# Mutating an antibody Fv against a Bacteroidota Hpt domain-containing protein

Target sequence: MEINYKLYRIREMAEGDEDFVKELVSAFLQEIPEDMFHLKEAVLEFNNTQIKYYAHKMKPTIDLFETGLLEDIIELEKMGNSTGNNSEIQTIFLKVITQLELVIAEMKLDFNIA

Starting Fv, with heavy (HC) and light (LC) chains each numbered sequentially: VH: EVQLVQSGPELKKPGASVKVSCKASGYTFTKHHMNWVRQAPGQGLEWMGWINTGTGKPTYADDFKGRFVFSLDTSVSTAYLQISSLKAEDTAVYYCERSFGSNNWGQGTLVTVSS VL: DIQVTQSPSSLSASVGDRVTITCITSTDGISLLNWYQQKPGKVPKLLISGANTLQPGVPSRFSGSGSGTDFTLTISSLQPEDVATYYCLQRYGRLSTFGQGTKVEIK

Structure prediction before any mutation:
């Protein structure tokens, strides 16, 4: 449990309030899949502006849940700022999406969510 | 079954102090933190802060750092709000609320500050 | 520093109308947003937690949506008993902030 993500920072903020932890996990599972969908569309369309936007939007959540993807999401955001290499964008995007899919699956199992 | 019962209304003069109590029942008091919320007459809700019922550590919203003090007596499952150096603008209903996704509010305590 | 802007501050609608109330937040990242109903002289009542989770006993005409910074409470068909002031509450980290409220009246 908590292999692909960590709740240490969240549990420190919650100070033993498990309902708060559950609500934040539920919010992750509502928001992140939608952001992943839009990021995928942006990458498939070579839309660097939208890549920057969704990478920026996801960044605080990716960090808060300690997914190990902070450097990757920062790099993806930077590539959206400039004329980046499409091959590099796709490589980082695939790493981010693959890891987030593992995080989502693990969270659903850990919190008994379908 | 979960109940939060607050102390009765208070009429105070400017400069006095008041202590509002919020007695909890129907759950393990130290496992759920306590929020305090203010509502001045005809105004909206203001979140004042919360207290960790396990440790007694308070967190205050910026506007409530100073004259407002949260405390506990865990032996009687009770949270307290103390307001010192009362001002007319402290006139309000003060609510306690059990935190996070629960719908458990005290009935409110009207504090009136009038010269 | 959490800021929450709720709109409109008041509205008047007919029975059966669709009513929409919005909250816009100033936070970065994931946050929790709750919706409360307060009838005159009553304590607030939680309607929706976590932006879209309807609380037990709340009529299905109430719904919540939104993510990021834009959140919406919708009443699909306004009823006379829905006359109240509605508040959003955002929690971010250890701090929370209420919107200023939306007073809903029947024409």
């Amino acid at each position: 449990m908590e292999i692909n993500y960590k709740l240490y920072r969240i549990r420190e903020m919650a100070e033993g309030d498990e309902d708060f932890v559950k609500e934040l996990v539920s919010a992750f599972l509502q928001e992140i899949p939608e952001d992943m969908f839009h990021l995928k569309e942006a990458v498939l369309e070579f839309n660097n502006t939208q890549i920057k936007y969704y990478a920026h939007k996801m960044k605080p959540t990716i960090d808060l849940f300690e997914t190990g993807l902070l450097e990757d999401i920062i790099e993806l955001e930077k590539m959206g700022n400039s004329t980046g290499n499409n091959s590099e964008i796709q490589t980082i995007f695939l790493k981010v999406i693959t890891q987030l899919e593992l995080v989502i699956a693990e969270m659903k199992l850990d919190f008994n969510i379908a | 079954e979960v109940q939060l019962v607050q102390s009765g209304p208070e009429l105070k003069k400017p400069g006095a102090s008041v202590k509002v109590s919020c007695k909890a029942s129907g759950y393990t008091f130290t496992k759920h933190h306590m929020n305090w919320v203010r509502q001045a007459p005809g105004q909206g809700l203001e979140w004042m802060g919360w207290i960790n019922t396990g440790t007694g550590k308070p967190t205050y919203a910026d506007d409530f750092k100073g004259r407002f003090v949260f405390s506990l007596d865990t032996s009687v499952s009770t949270a307290y709000l103390q307001i010192s150096s009362l001002k007319a603008e402290d006139t309000a209903v003060y609510y306690c609320e059990r935190s996070f996704g629960s719908n458990n509010w005290g009935q409110g305590t009207l504090v009136t500050v009038s010269s | 520093d959490i800021q929450v802007t709720q709109s409109p501050s008041s509205l008047s609608a007919s029975v059966g109308d669709r009513v929409t109330i919005t909250c816009i937040t100033s936070t970065d990242g994931i946050s929790l947003l709750n919706w409360y109903q307060q009838k005159p002289g009553k304590v607030p009542k939680l309607l929706i937690s976590g932006a879209n989770t309807l609380q037990p006993g709340v009529p299905s005409r109430f719904s919540g949506s939104g993510s990021g910074t834009d959140f919406t409470l919708t009443i699909s068909s306004l009823q006379p008993e829905d006359v109240a002031t509605y508040y959003c509450l955002q929690r971010y980290g250890r701090l929370s902030t209420f919107g200023q409220g939306t007073k809903v009246e029947i024409k």

Every structure and binding outcome here is a prediction from modeling, not a measurement.

## HC Ser99Arg and LC Gly29Ala

Combining HC Ser99Arg with LC Gly29Ala lowers predicted affinity relative to the starting design, our current lead. In the lead, HC Ser99 in CDR-H3 hydrogen-bonds to target Asp17, while LC Gly29 in CDR-L1 grazes target Pro60 and Thr61. Both replacements add bulk, but the variant has no reliable pose, and their effects cannot be separated.

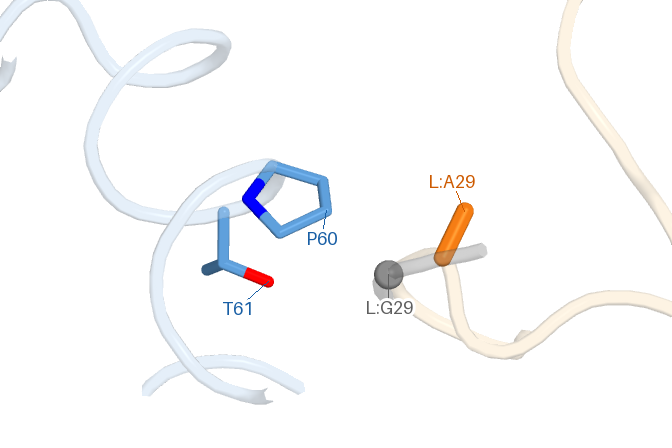
LC Gly29Ala, overlaid on the earlier pose near target Pro60 and Thr61, with the old side chain gray, the new one orange and target residues blue. Throughout, dashed lines are the polar contacts of just the one model drawn; the text goes by what most predictions agree on, which may be fewer bonds.

## LC Leu32Tyr

The LC Leu32Tyr variant ranks far worse than the current lead. LC Leu32, in CDR-L1, rests against Phe20, Glu23 and Leu24 on a target helix, a largely nonpolar patch that suits leucine. The variant cannot be placed with confidence; my inference is that a longer, rigid ring with a polar tip fits that patch poorly.

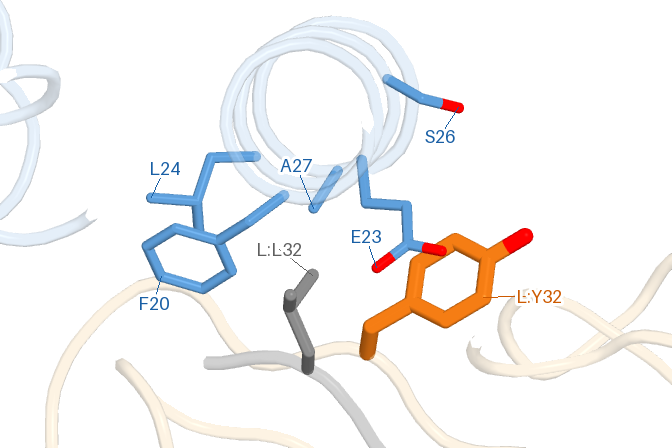
LC Leu32Tyr with target Phe20, Glu23, Leu24 and Ala27.

## HC Gly101Ile

With HC Gly101Ile, predicted binding is weaker. The CDR-H3 glycine only brushes target Glu23, and the model settles on no convincing arrangement for the isoleucine variant. A branched hydrocarbon may be unwelcome beside a carboxylate, or the loop may need glycine's backbone freedom.

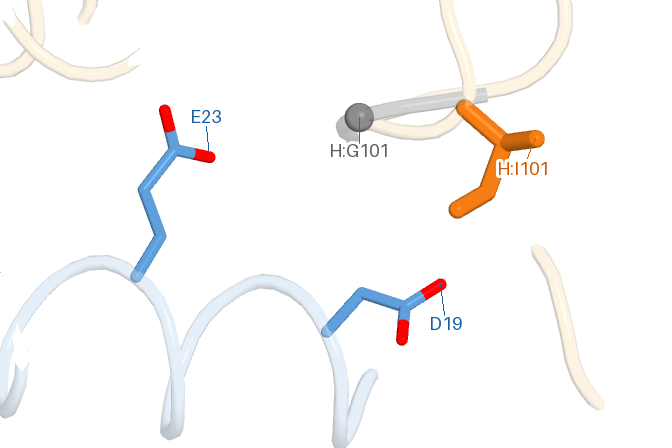
HC Gly101Ile near target Asp19 and Glu23.

## LC Leu32Lys

LC Leu32Lys underperforms the current lead in silico by a wide margin. Lysine could in principle pair with target Glu23, but it also brings charge to where leucine covers target Phe20 and Leu24, and no dependable pose emerges. Together with the tyrosine result, this suggests a need for a compact, nonpolar side chain.

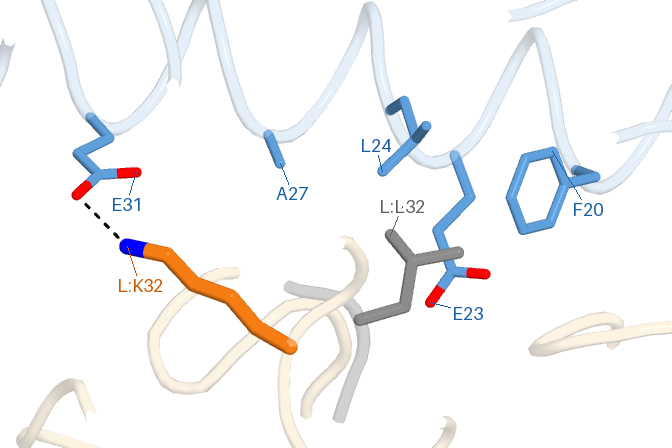
LC Leu32Lys among target Phe20, Glu23, Leu24, Ala27 and Glu31.

## HC Asn52Arg

Predicted affinity is much lower for HC Asn52Arg. In the lead, this CDR-H2 asparagine hydrogen-bonds to Glu15 in a target loop. Arginine would complement the charge, but HC Lys57 and LC Arg94 already form salt bridges with that glutamate. The variant's geometry is uncertain, though another long cation plausibly crowds a site that a short amide serves well.

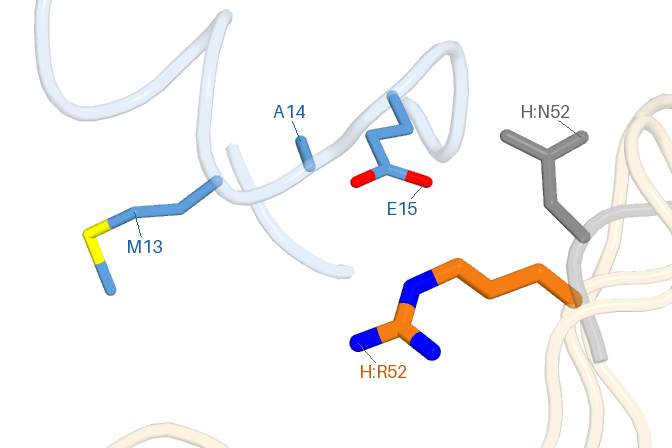
HC Asn52Arg beside target Met13, Ala14 and Glu15.

## HC His33Arg and HC Phe100Tyr

The variant carrying HC His33Arg and HC Phe100Tyr ranks worse. HC His33, in CDR-H1, hydrogen-bonds to the target backbone at Ala14 and Glu15, and HC Phe100, in CDR-H3, lies against target Phe20. Arginine changes the reach of a hydrogen-bonding group, and tyrosine adds a hydroxyl to a nonpolar ring. Either could be responsible, and there is no trustworthy pose to consult.

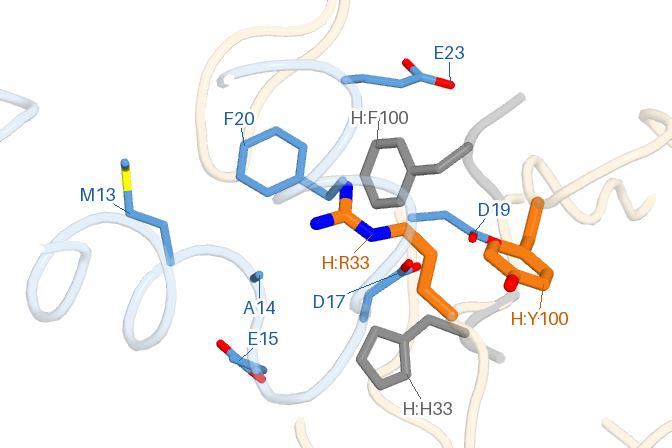
HC His33Arg and HC Phe100Tyr, overlaid on the earlier pose, with target Ala14, Glu15, Asp17 and Phe20.

## LC Ile30Val

Trimming the side chain with LC Ile30Val weakens predicted binding. This CDR-L1 isoleucine nestles against target Ala27, Phe28, Thr61 and Phe65, and its backbone hydrogen-bonds to Thr61. The valine variant's placement is unresolved, but being one carbon shorter, it probably fills this hydrophobic site less completely.

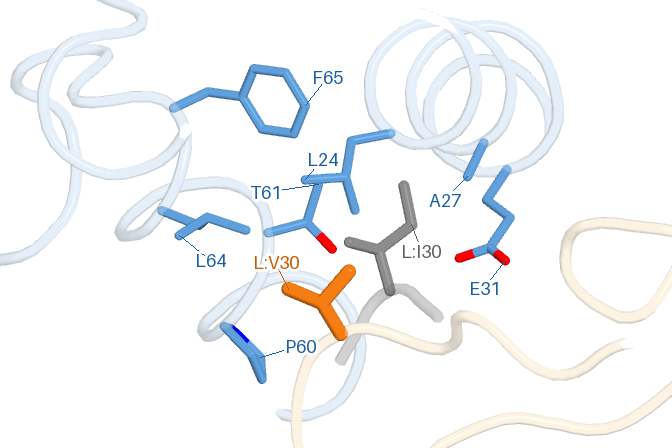
LC Ile30Val with target Leu24, Ala27, Thr61, Leu64 and Phe65.

## LC Arg94His

LC Arg94His ranks far below the current lead. From CDR-L3, the arginine forms a salt bridge with target Glu15 and a hydrogen bond to the backbone of target Glu12. Histidine is shorter and mostly uncharged at neutral pH, so it likely cannot stand in, although the model offers no firm pose to check.

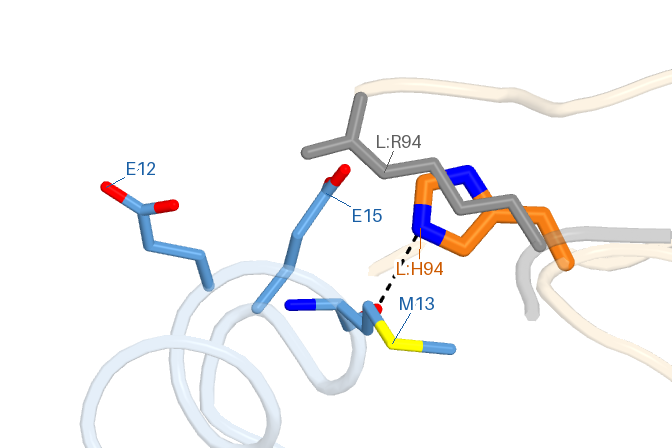
LC Arg94His near target Glu12, Met13 and Glu15.

## HC Phe100His and LC Arg94Tyr

Pairing HC Phe100His with LC Arg94Tyr gives much weaker predicted binding. The first puts a smaller, polar ring where phenylalanine meets target Phe20; the second removes a positive charge that pairs with target Glu15. The complex is again poorly defined. Neither mutation can be blamed alone, though the result agrees with a need for charge at LC position 94.

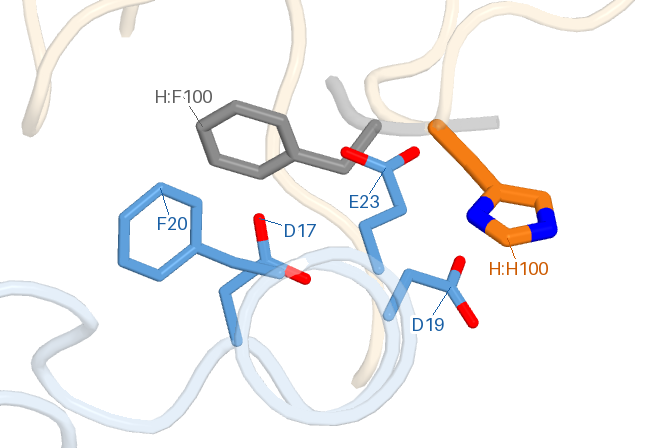
HC Phe100His with target Asp17, Asp19, Phe20 and Glu23.

## LC Ser31Thr

LC Ser31Thr leaves predicted affinity essentially unchanged. The CDR-L1 serine skims target Ala27 and Glu31, and threonine keeps only the faint contact with Glu31. The extra methyl seems to matter little at such a peripheral position, and the starting design remains the current lead.

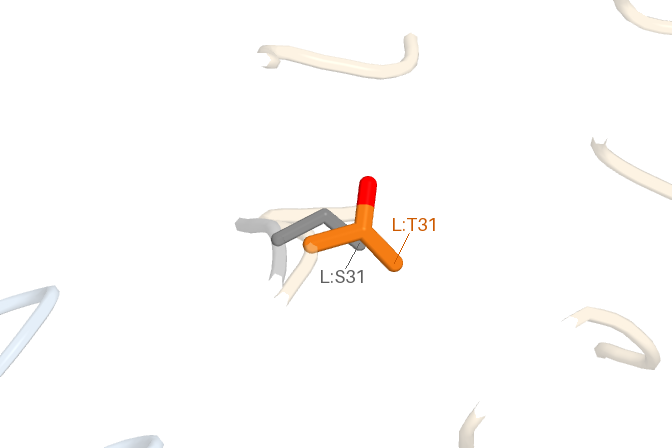
LC Ser31Thr, with no target residue near enough to be drawn.

## HC His32Asn and HC Ser99Tyr

Together, HC His32Asn and HC Ser99Tyr rank far better, and this variant becomes the current lead. In CDR-H1, HC His32 had only fleeting contact with target Asp19, whereas asparagine hydrogen-bonds to both Asp17 and Asp19. HC Tyr99 gives up the serine's bond to Asp17 and just reaches target Glu23, while neighboring HC Phe100 gains packing against Asp19.

An amide is a good hydrogen-bond donor for these aspartates, which makes the asparagine an appealing explanation. The tyrosine could also be repositioning CDR-H3, however, so the credit belongs to the pair.

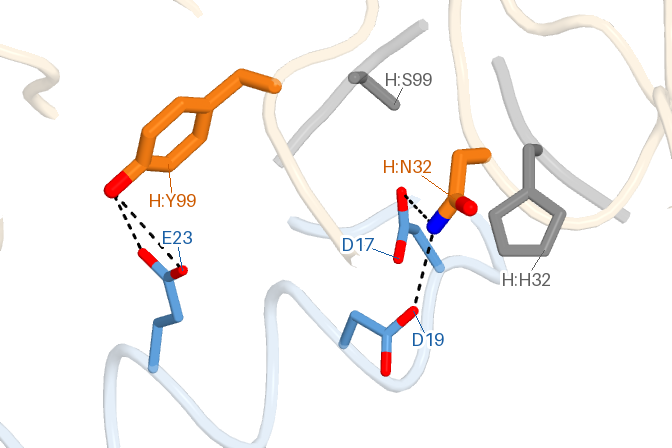
HC His32Asn and HC Ser99Tyr with target Asp17, Asp19 and Glu23.

## HC Phe100Tyr

Made alone on the new lead, HC Phe100Tyr lowers predicted affinity sharply. The phenylalanine here packs against target Asp17, Asp19, Phe20 and Glu23; tyrosine keeps the others but loses Glu23. I suspect this snug site favors a purely nonpolar ring, with an added polar group shifting the fit or being costly to bury. That would also fit the earlier variant with histidine here.

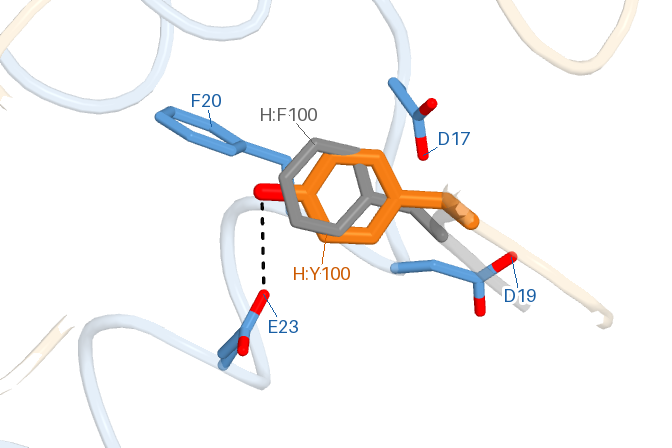
HC Phe100Tyr against target Asp17, Asp19, Phe20 and Glu23.

## HC Tyr99Trp and LC Asn52Thr

The combination of HC Tyr99Trp and LC Asn52Thr underperforms in silico. Where tyrosine hardly met the target, tryptophan packs against Ala14, Asp17 and Phe20, but HC Phe100 loses its contact with Asp17. In CDR-L2, LC Thr52 preserves the asparagine's hydrogen bond to target Gln30. The indole may gain its contacts at its neighbor's expense, though a cost from the threonine cannot be excluded.

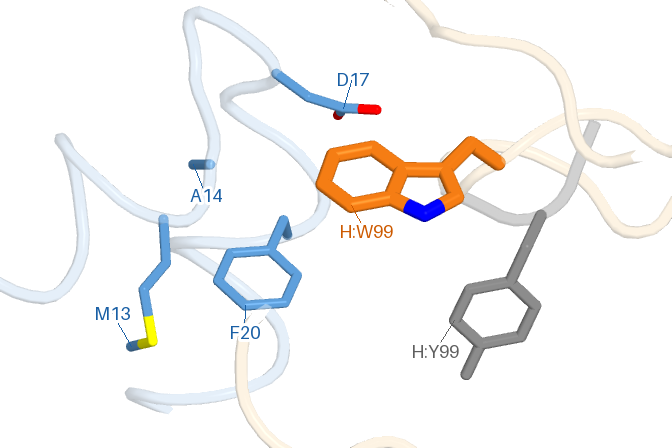
HC Tyr99Trp, with the old binder overlaid on the new pose, beside target Met13, Ala14, Asp17 and Phe20.

## LC Ala51Lys

Predicted binding is weaker with LC Ala51Lys. The CDR-L2 alanine has no persistent contact with the target, while lysine reaches out to lie against Gln30. The new contact does not explain the decline; perhaps confining a flexible, charged side chain without a salt bridge costs more than it returns.

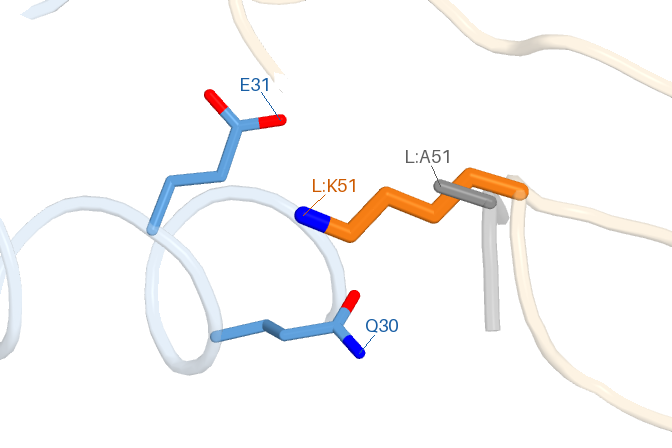
LC Ala51Lys near target Gln30 and Glu31.

## LC Asp28Gly

LC Asp28Gly ranks much worse than the current lead. The CDR-L1 aspartate sits only loosely against target His56 and Pro60, and glycine loses even that, while LC Thr53 picks up a hydrogen bond to target Gln30. Such light contacts hardly account for so large a drop. Glycine may instead loosen the loop that presents LC Ile30 and LC Leu32.

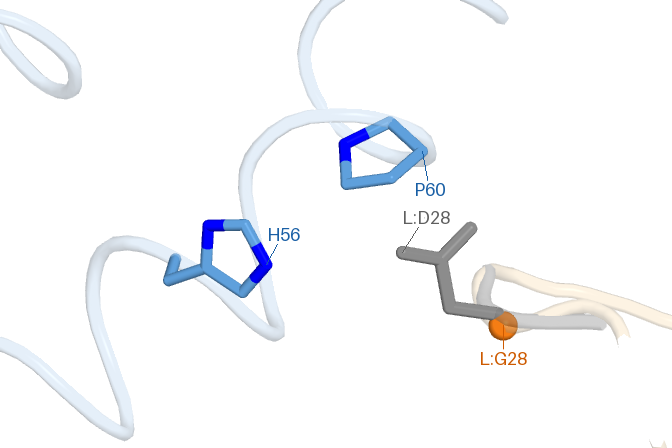
LC Asp28Gly with target His56 and Pro60.

## LC Arg94Lys

With LC Arg94Lys, predicted affinity is higher, and the mutation joins the current lead. In the preceding lead, the arginine's steady interaction is its salt bridge with target Glu15. Lysine retains that bridge and also packs against target Met13 and Glu15. Unlike histidine or tyrosine, it keeps both reach and positive charge, and its slimmer end may let it settle closer to the target.

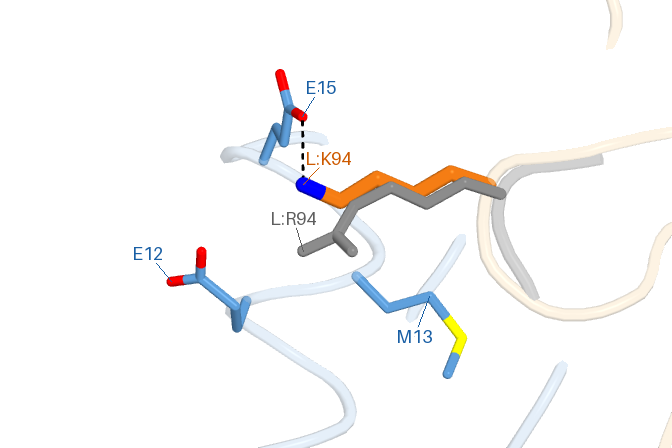
LC Arg94Lys with target Glu12, Met13 and Glu15.

## LC Gly50His

LC Gly50His greatly weakens predicted binding. The CDR-L2 glycine only grazes target Gln30, whereas histidine presses against target Glu23 and Ala27. LC Ile30 then loses its packing on Ala27 and its backbone hydrogen bond to target Thr61, and LC Leu32 loses Glu23. New contacts from LC Ile30 to target Leu64 and from HC Asn32 to target Asp17 apparently do not compensate. The ring seems to wedge CDR-L1 out of position.

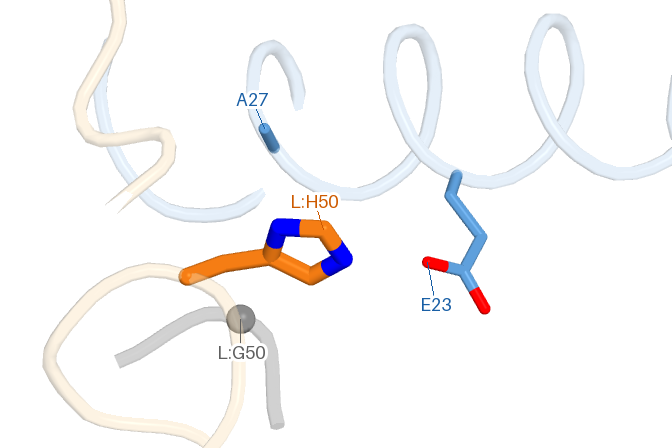
LC Gly50His against target Glu23 and Ala27.

## LC Gly93Ala

The LC Gly93Ala variant underperforms substantially in silico. Glycine and alanine at this CDR-L3 position both make only glancing contact with target Met13 and Phe20, yet the backbone hydrogen bond from LC Ile30 to target Thr61 disappears. The effect looks indirect: the methyl may alter the loop's conformation enough to disturb neighboring CDR-L1.

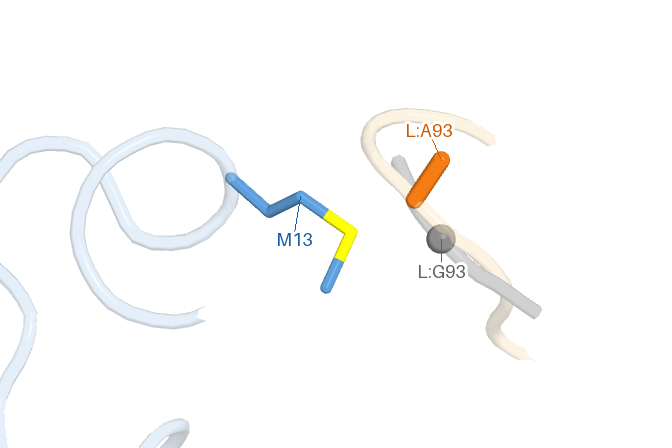
LC Gly93Ala beside target Met13.

## The final design

The best design carries HC His32Asn, HC Ser99Tyr and LC Arg94Lys. It ranks far better than the starting Fv, and its modeled interface is moderately confident.

Final sequence: VH: EVQLVQSGPELKKPGASVKVSCKASGYTFTKNHMNWVRQAPGQGLEWMGWINTGTGKPTYADDFKGRFVFSLDTSVSTAYLQISSLKAEDTAVYYCERYFGSNNWGQGTLVTVSS VL: DIQVTQSPSSLSASVGDRVTITCITSTDGISLLNWYQQKPGKVPKLLISGANTLQPGVPSRFSGSGSGTDFTLTISSLQPEDVATYYCLQRYGKLSTFGQGTKVEIK

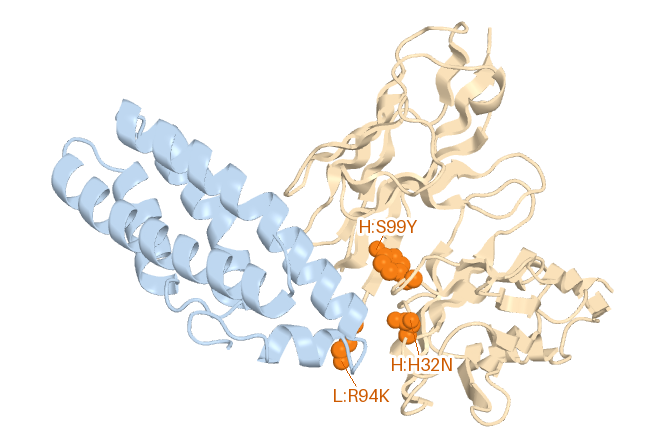
The final complex, with the target pale blue, the binder pale orange and side chains that differ from the start as orange spheres.

## What this target wants from a binder

Around the target's acidic stretch of Glu15, Asp17 and Asp19, the predictions favor well-placed hydrogen-bond donors and positive charges. LC position 94 prefers a long cation, lysine over arginine, and HC position 52 prefers asparagine to arginine. HC Asn32 bonds to both aspartates, although its benefit is seen only together with HC Tyr99. In the final model, HC His33, HC Trp50 and HC Lys57 also engage Glu15, and HC Lys31 pairs with Asp19, but none of these is tested alone.

On the target's helical surface, the predictions favor closely fitted nonpolar side chains: HC Phe100 against Phe20, LC Leu32 against Phe20 and Leu24, and LC Ile30 against Ala27, Phe28 and Thr61. The backbone hydrogen bond from LC Ile30 to Thr61 looks worth protecting, since its loss accompanies large drops in predicted affinity.

The predictions argue against adding polar groups at HC Phe100 or LC Leu32, shortening LC Ile30, or removing the charge at LC position 94. They also favor keeping LC Asp28 and leaving HC Gly101, LC Gly50, LC Ala51 and LC Gly93 small. A residue with little direct contact may still shape the interface, and a new contact can cost more than it gains if it displaces established ones.